The starting design is a 65-residue minibinder that lays its fourth strand alongside a strand of its target, a DDE domain-containing protein from Nitrosocosmicus. All structures here are computed, and every statement about binding rests on a prediction of the interface, with nothing measured.

Target sequence: MELDSKVQASKAKSTRRRVLEYIIDETMLKVGSEFVWLWVATEPENRQILALSISKERNMFVAERFISDLVKIHGIHPVSTDDGGTWYPMACRFLNLDHHIHSSLEKSLIERKMQYIKDRTESFDDYFPCRIKNYKLKHVRNWLRLFVDYHNNEIKHIK

Starting design: LPNVDLELTYEEDKVIIHFFESDTIVHVKKNGDIQIFILGGVMSEDEFEVARELTKRALRDYENQ

In silico complex, binder last:
Amino acid sequence: MELDSKVQASKAKSTRRRVLEYIIDETMLKVGSEFVWLWVATEPENRQILALSISKERNMFVAERFISDLVKIHGIHPVSTDDGGTWYPMACRFLNLDHHIHSSLEKSLIERKMQYIKDRTESFDDYFPCRIKNYKLKHVRNWLRLFVDYHNNEIKHIK
Amino acid sequence: LPNVDLELTYEEDKVIIHFFESDTIVHVKKNGDIQIFILGGVMSEDEFEVARELTKRALRDYENQ
């Protein structure tokens, strides 16, 4: 298989954007007959999504791990979240990250992204009805397509 | 499968797929959780098809353990 022989040949990377802040929130999604938690991180400068995560559970360990992985990949930056939970201030303290509650602009930004995903997820379930127990495999394909479409639309609208 | 530039990293509880052209990173966890990190670019149709297939294989392999 030629896939393995090409792992080391990356030359064409996009210019990595400057990240100044993580604007984070989570919401419940219905995917087929199941509910999962969607975690989203976005940034204020270019209003782009930095990360998406799907989990079956919603707790401090999931939140901490999401932020920890985010830091490993995008670097150390302040985090903003809604004012409804204690998980995020505690997780940020463990990770030595500055934390603040969403401003009005930050809240508006993350809510619009959440709503866009929710609207597309509902339509997406109708388009790809799944009757097998491996919903996660089919939903991964659908998630990647939805995410790519959303990200590309955000880039085009900013420019 | 299309040919794309990527790197696979195996950890105890996950596999990490780094797509170099778009600079997209996918974590497929043993418990079935999936994370996507975007560092800059646009994922091509070829990268998308490979991501779908490799994620499917990783999840199937974990279910068979």

Binder residues Ile34, Ile36 and Ile38 form backbone hydrogen bonds with target Ile54, Leu52 and Leu50. On one side of this pairing, the binder's sheet covers the target helix bearing Asp69 and Ile73. On the other, the binder's helix lies against the target helix that runs through Leu137, Arg141 and Arg145.

We begin with E21A, and this mutant should bind the target much as the running best, the starting design, does. Position 21 is in a binder loop, where neither glutamate nor alanine keeps a steady hold on the target. The edit is set aside.

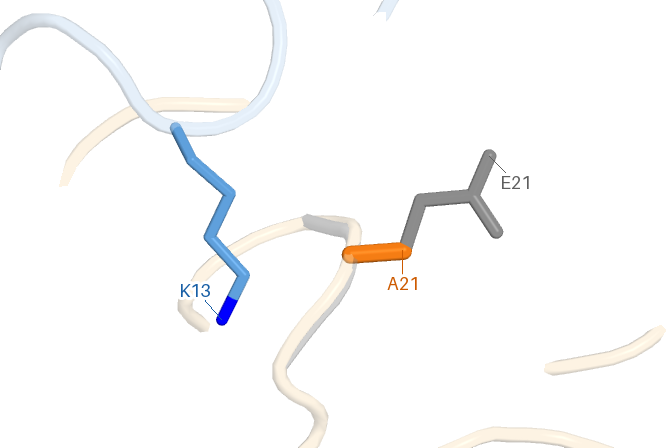
E21A near target Lys13, with the old side chain in gray, the new one in orange and the target in blue. These views use one predicted model apiece and draw its polar contacts as dashes; the description keeps to bonds found in a majority of the models.

Round two is D33S, whose interface score is likely far worse than that of the running best. Binder Asp33, on the fourth strand, rests against target Ser55. With serine the binder cannot be placed reliably, which suggests that aspartate's charge or shape matters. Asp33 stays.

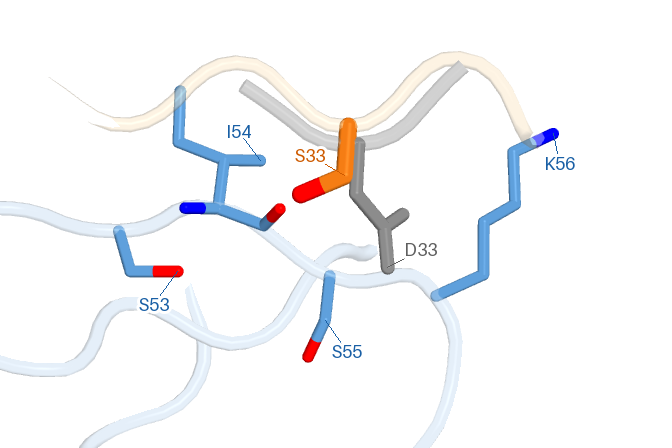
D33S overlaid on the earlier pose, with target Ser53, Ile54, Ser55 and Lys56.

Following D23G, the complex is predicted to show severely impaired binding. Asp23, on the binder's third strand, forms a salt bridge with target Arg16. Glycine cannot supply that charge and may also loosen the strand. No dependable pose emerges, and the edit is dropped.

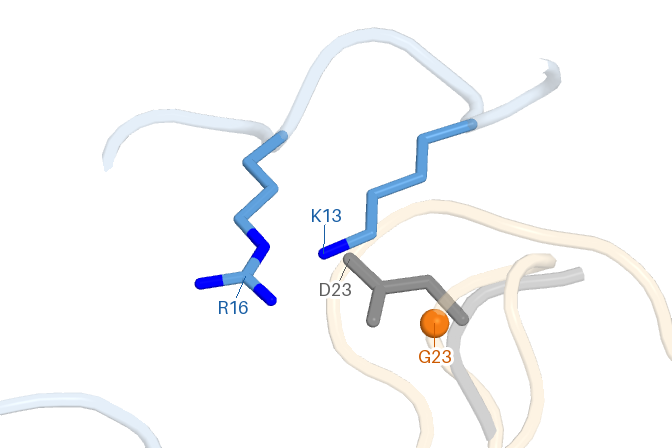
D23G overlaid on the earlier pose, with target Lys13 and Arg16.

The D33Y mutant should bind far less avidly than the running best. A bulky ring replaces the aspartate beside target Ser55, and the binder's placement becomes uncertain. Since both a small and a large neutral residue fare badly, size alone seems an unlikely cause. We keep aspartate.

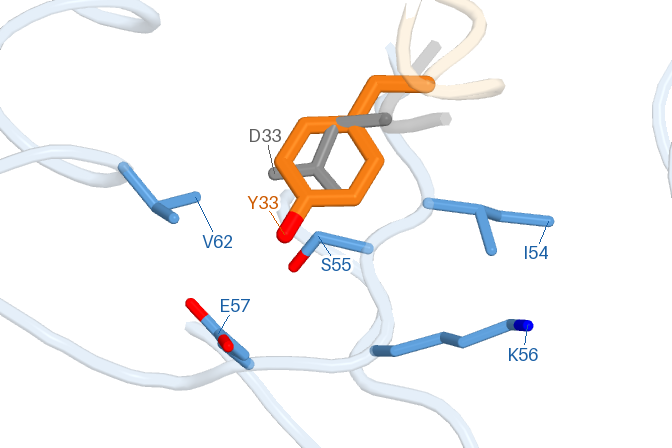
D33Y among target Ile54, Ser55, Lys56, Glu57 and Val62.

For Q35W, the interface score is likely much worse than the running best's. Binder Gln35, in the middle of the pairing strand, touches target Ser53 and hydrogen bonds to it. Tryptophan gives no trustworthy pose, perhaps because its rigid ring cannot reproduce that polar fit. Glutamine remains.

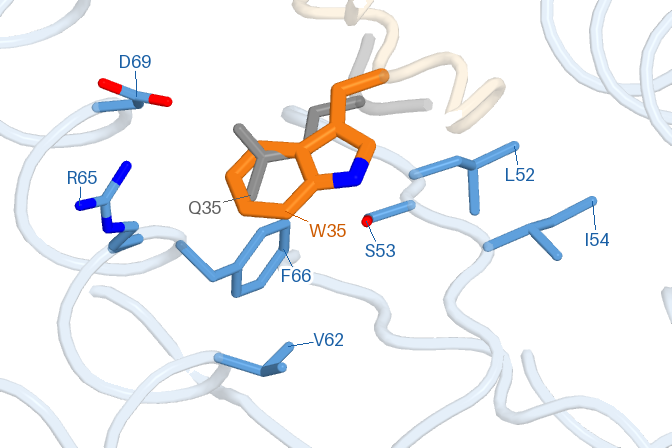
Q35W with target residues including Ser53, Arg65, Phe66 and Asp69.

After H27Y, the modelled complex shows impaired binding. His27, on the binder's third strand, lies against target Asp69, and tyrosine reaches target Ile73 as well. However, the pose shifts and binder Lys14 loses its salt bridge to Asp69. The added contact appears to cost more than it returns, so histidine stays.

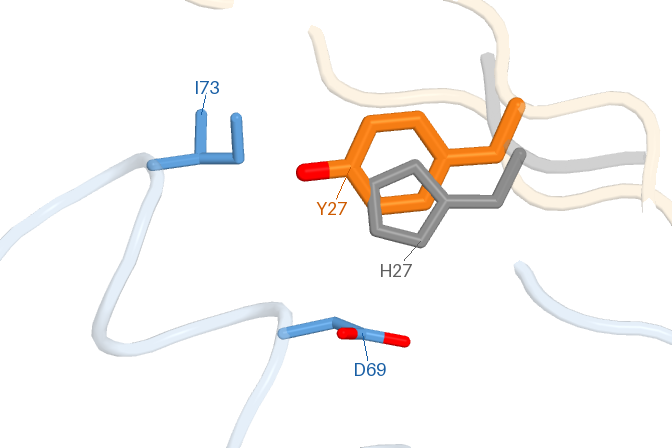
H27Y beside target Asp69 and Ile73.

In round seven, the D13L mutant should bind much less avidly than the running best. Binder Asp13 sits in a loop and only grazes target Arg65, yet leucine leaves the complex without a reliable arrangement. Lost charge attraction is possible, but so faint a contact does not explain the size of the effect. The edit is discarded.

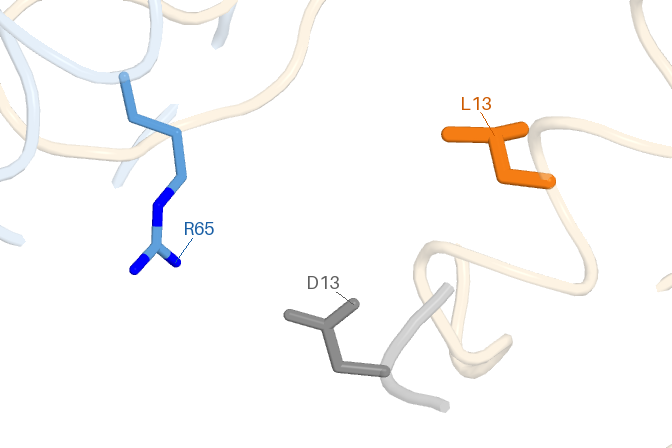
D13L overlaid on the earlier pose, with target Arg65.

The interface score for L39K is likely far worse than that of the running best. Binder Leu39, just past the fourth strand, nestles against target Arg16, Ile73 and His74. Lysine yields no convincing pose, plausibly because it trades nonpolar packing for a positive charge beside an arginine. Leucine is retained.

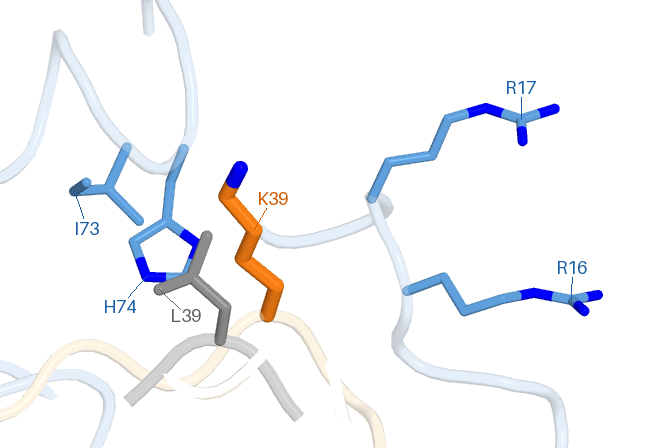
L39K with target Arg16, Arg17, Ile73 and His74.

Following R52V, the complex is predicted to show improved binding. Arg52, on the binder's helix, presses against target Arg141, bringing two positive charges together. Valine keeps contact with Arg141 and also meets target Leu144. Relief of repulsion and added nonpolar contact may both contribute. This variant becomes the running best.

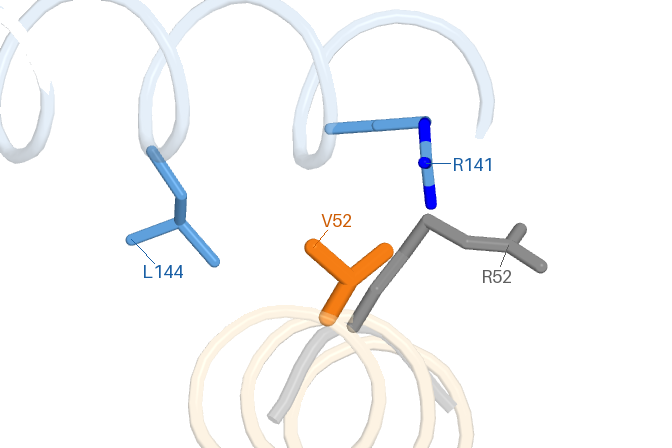
R52V against target Arg141 and Leu144.

The K29F mutant, built on R52V, should bind far more avidly than the running best. Lys29, on the binder's third strand, forms a salt bridge with target Asp69, whereas phenylalanine leans on target Arg65. Binder Asp33 now gains a salt bridge with Arg65, and the backbone of binder Ile34 gains a hydrogen bond to target Ser53. The ring may hold the arginine where the aspartate can reach it, showing how an edit can act through its neighbors. K29F is carried forward.

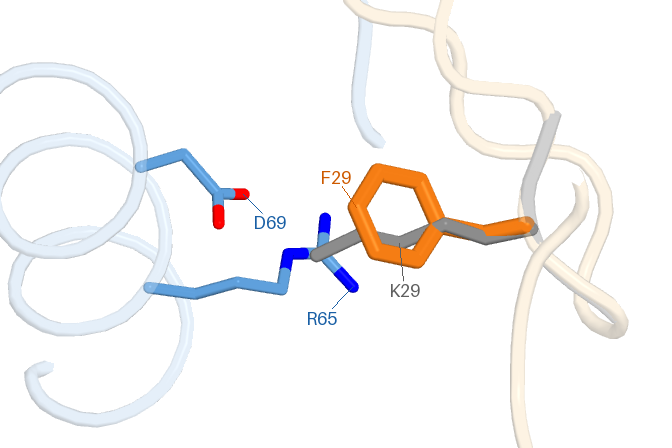
K29F with target Arg65 and Asp69.

For E63R, the interface score is likely about equal to the running best's. Glu63, near the end of the binder's helix, only brushes target Asn134, Lys136 and Leu137. Arginine puts a like charge near Lys136 at no evident cost, perhaps because side chains at the rim have room to move. The edit is not kept.

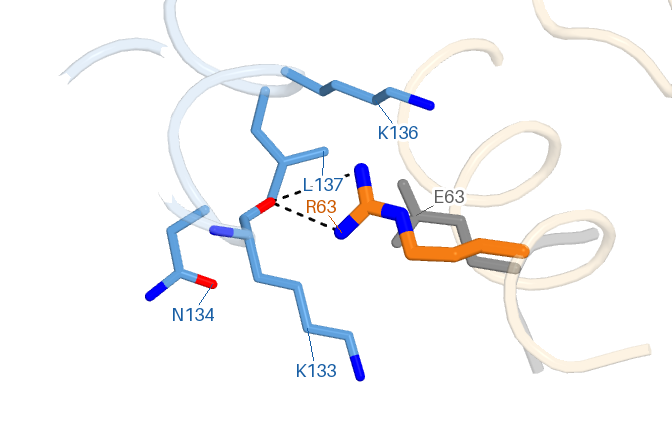
E63R near target Lys133, Asn134, Lys136 and Leu137.

After R57E, computed binding is essentially unchanged. Neither residue at this binder helix position engages the target steadily, which probably explains why even a charge reversal is tolerated. The running best stands.

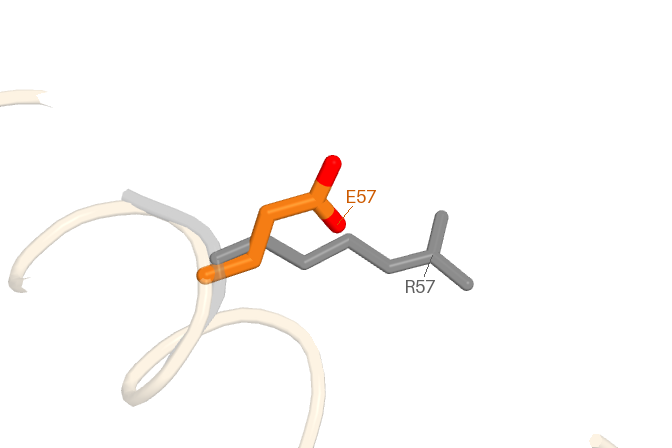
R57E, with no target residue close enough to be drawn.

The D33W mutant should bind far less avidly than the running best. By now binder Asp33 touches target Ser55, pairs with target Arg65 and hydrogen bonds to the backbone of target Lys56. Tryptophan contacts target Ser55, Phe61, Val62 and Arg65 and hydrogen bonds to target Glu57, but gives up both of aspartate's polar links.

Elsewhere, the hydrogen bonds from binder Ile34 to target Ser53 and from binder Gln35 to target Asp69 disappear. Target Arg65 gains a salt bridge with binder Asp13 but also lies near the like charge of binder Lys14. Broader contact apparently cannot replace the network around aspartate, and the edit is dropped.

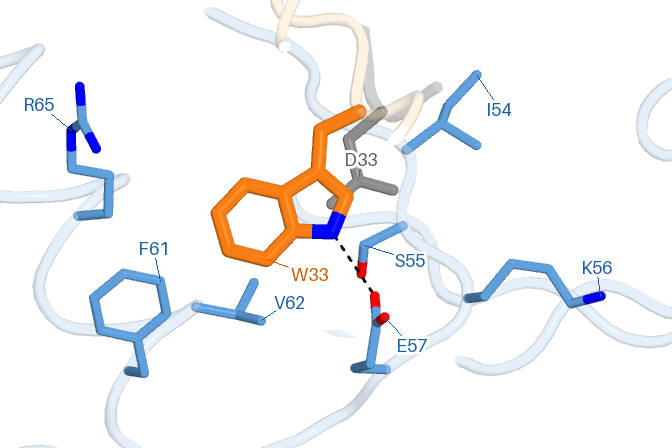
D33W with target residues including Ser55, Glu57, Phe61, Val62 and Arg65.

Round fourteen brings E7Y, with an interface score likely on a par with the running best's. Glu7, on the binder's first strand, has a salt bridge to target Lys11, while tyrosine finds no lasting partner. This bridge seems to contribute little, as is common for charge pairs exposed to water. Glutamate stays.

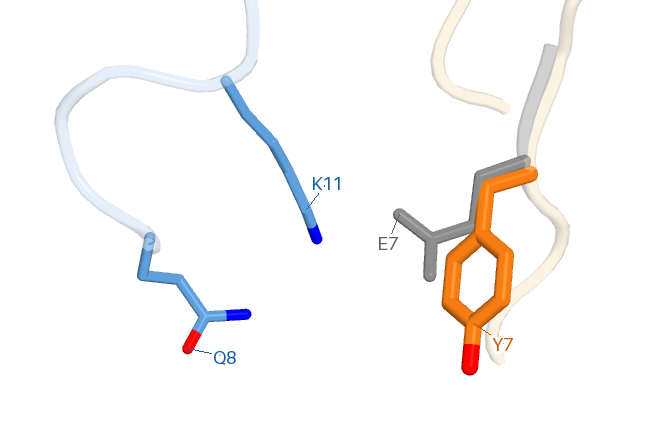
E7Y near target Gln8 and Lys11.

Following E21T, the complex is expected to bind about as before. Binder Glu21 now skims target Lys13 and Ser14, and threonine makes no persistent contact. As with alanine, the loop position seems indifferent, and the edit is left behind.

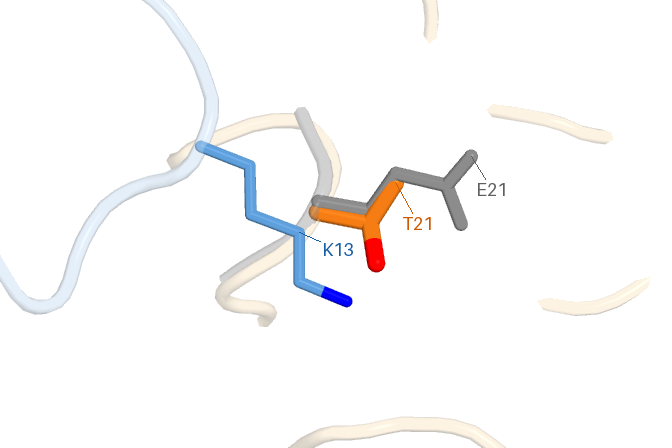
E21T near target Lys13.

The I38F mutant should bind more avidly than the running best. Going into this round, Ile38 on the binder's fourth strand pairs its backbone with target Leu50 and touches target His151. Phenylalanine keeps both contacts, reaches target Ile49, Phe147 and Val148, and makes a backbone hydrogen bond to target His74. The larger ring probably fills this hydrophobic patch more fully, although binder Glu45 ends up near the like charge of target Asp149. The edit joins the running best.

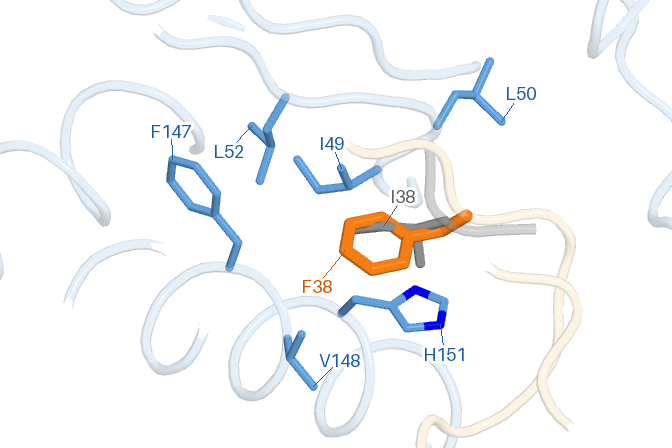
I38F among target Ile49, Leu50, Leu52, Phe147, Val148 and His151.

For D5S, the interface score is likely about the same as the running best's. Neither side chain in this binder loop holds on to the target. Binder Lys14 comes near target Lys72, a like charge, and binder Asp23 loses touch with target Ala12, with no apparent net effect. The edit is not adopted.

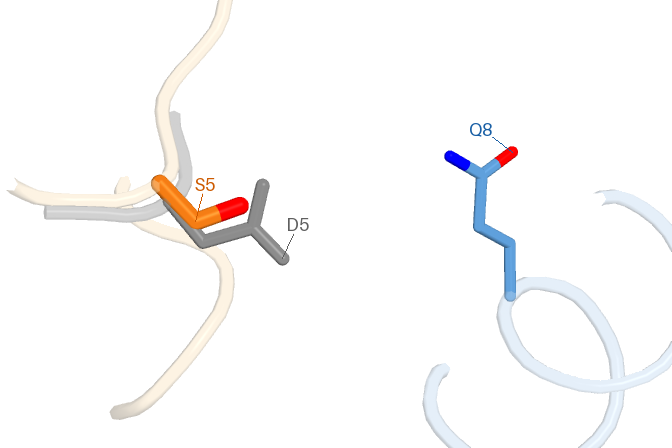
D5S near target Gln8.

The best design overall carries R52V, K29F and I38F. It is predicted to bind far better than the starting design, and its interface is modelled with confidence.

Final design: LPNVDLELTYEEDKVIIHFFESDTIVHVFKNGDIQIFFLGGVMSEDEFEVAVELTKRALRDYENQ

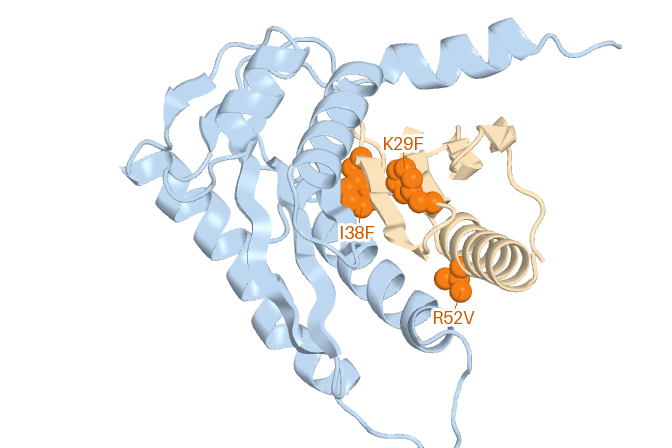
The final complex, with the target in pale blue, the binder in pale orange and the side chains from R52V, K29F and I38F as orange spheres.

For this target, the predictions favor a binder whose positions 34, 36 and 38 pair with the target strand from Leu50 to Ile54, with nonpolar side chains on either side. They prefer phenylalanine at binder position 38 against target Ile49, Phe147 and Val148, another at 29 against target Arg65, and a small nonpolar residue such as valine at 52 beside target Arg141 and Leu144. Binder Leu39 is worth keeping against target Ile73 and His74.

The predictions also favor particular polar residues on the binder: Asp33 by target Ser55 and Arg65, Asp23 by target Arg16, Gln35 by target Ser53, His27 by target Asp69 and, for less clear reasons, Asp13. They argue against positive charges facing target Arg16 or Arg141, larger aromatic rings at binder positions 27, 33 and 35, and removing any of those three aspartates. Binder positions 5, 7, 21, 57 and 63 tolerate the edits tried but offer no predicted gain.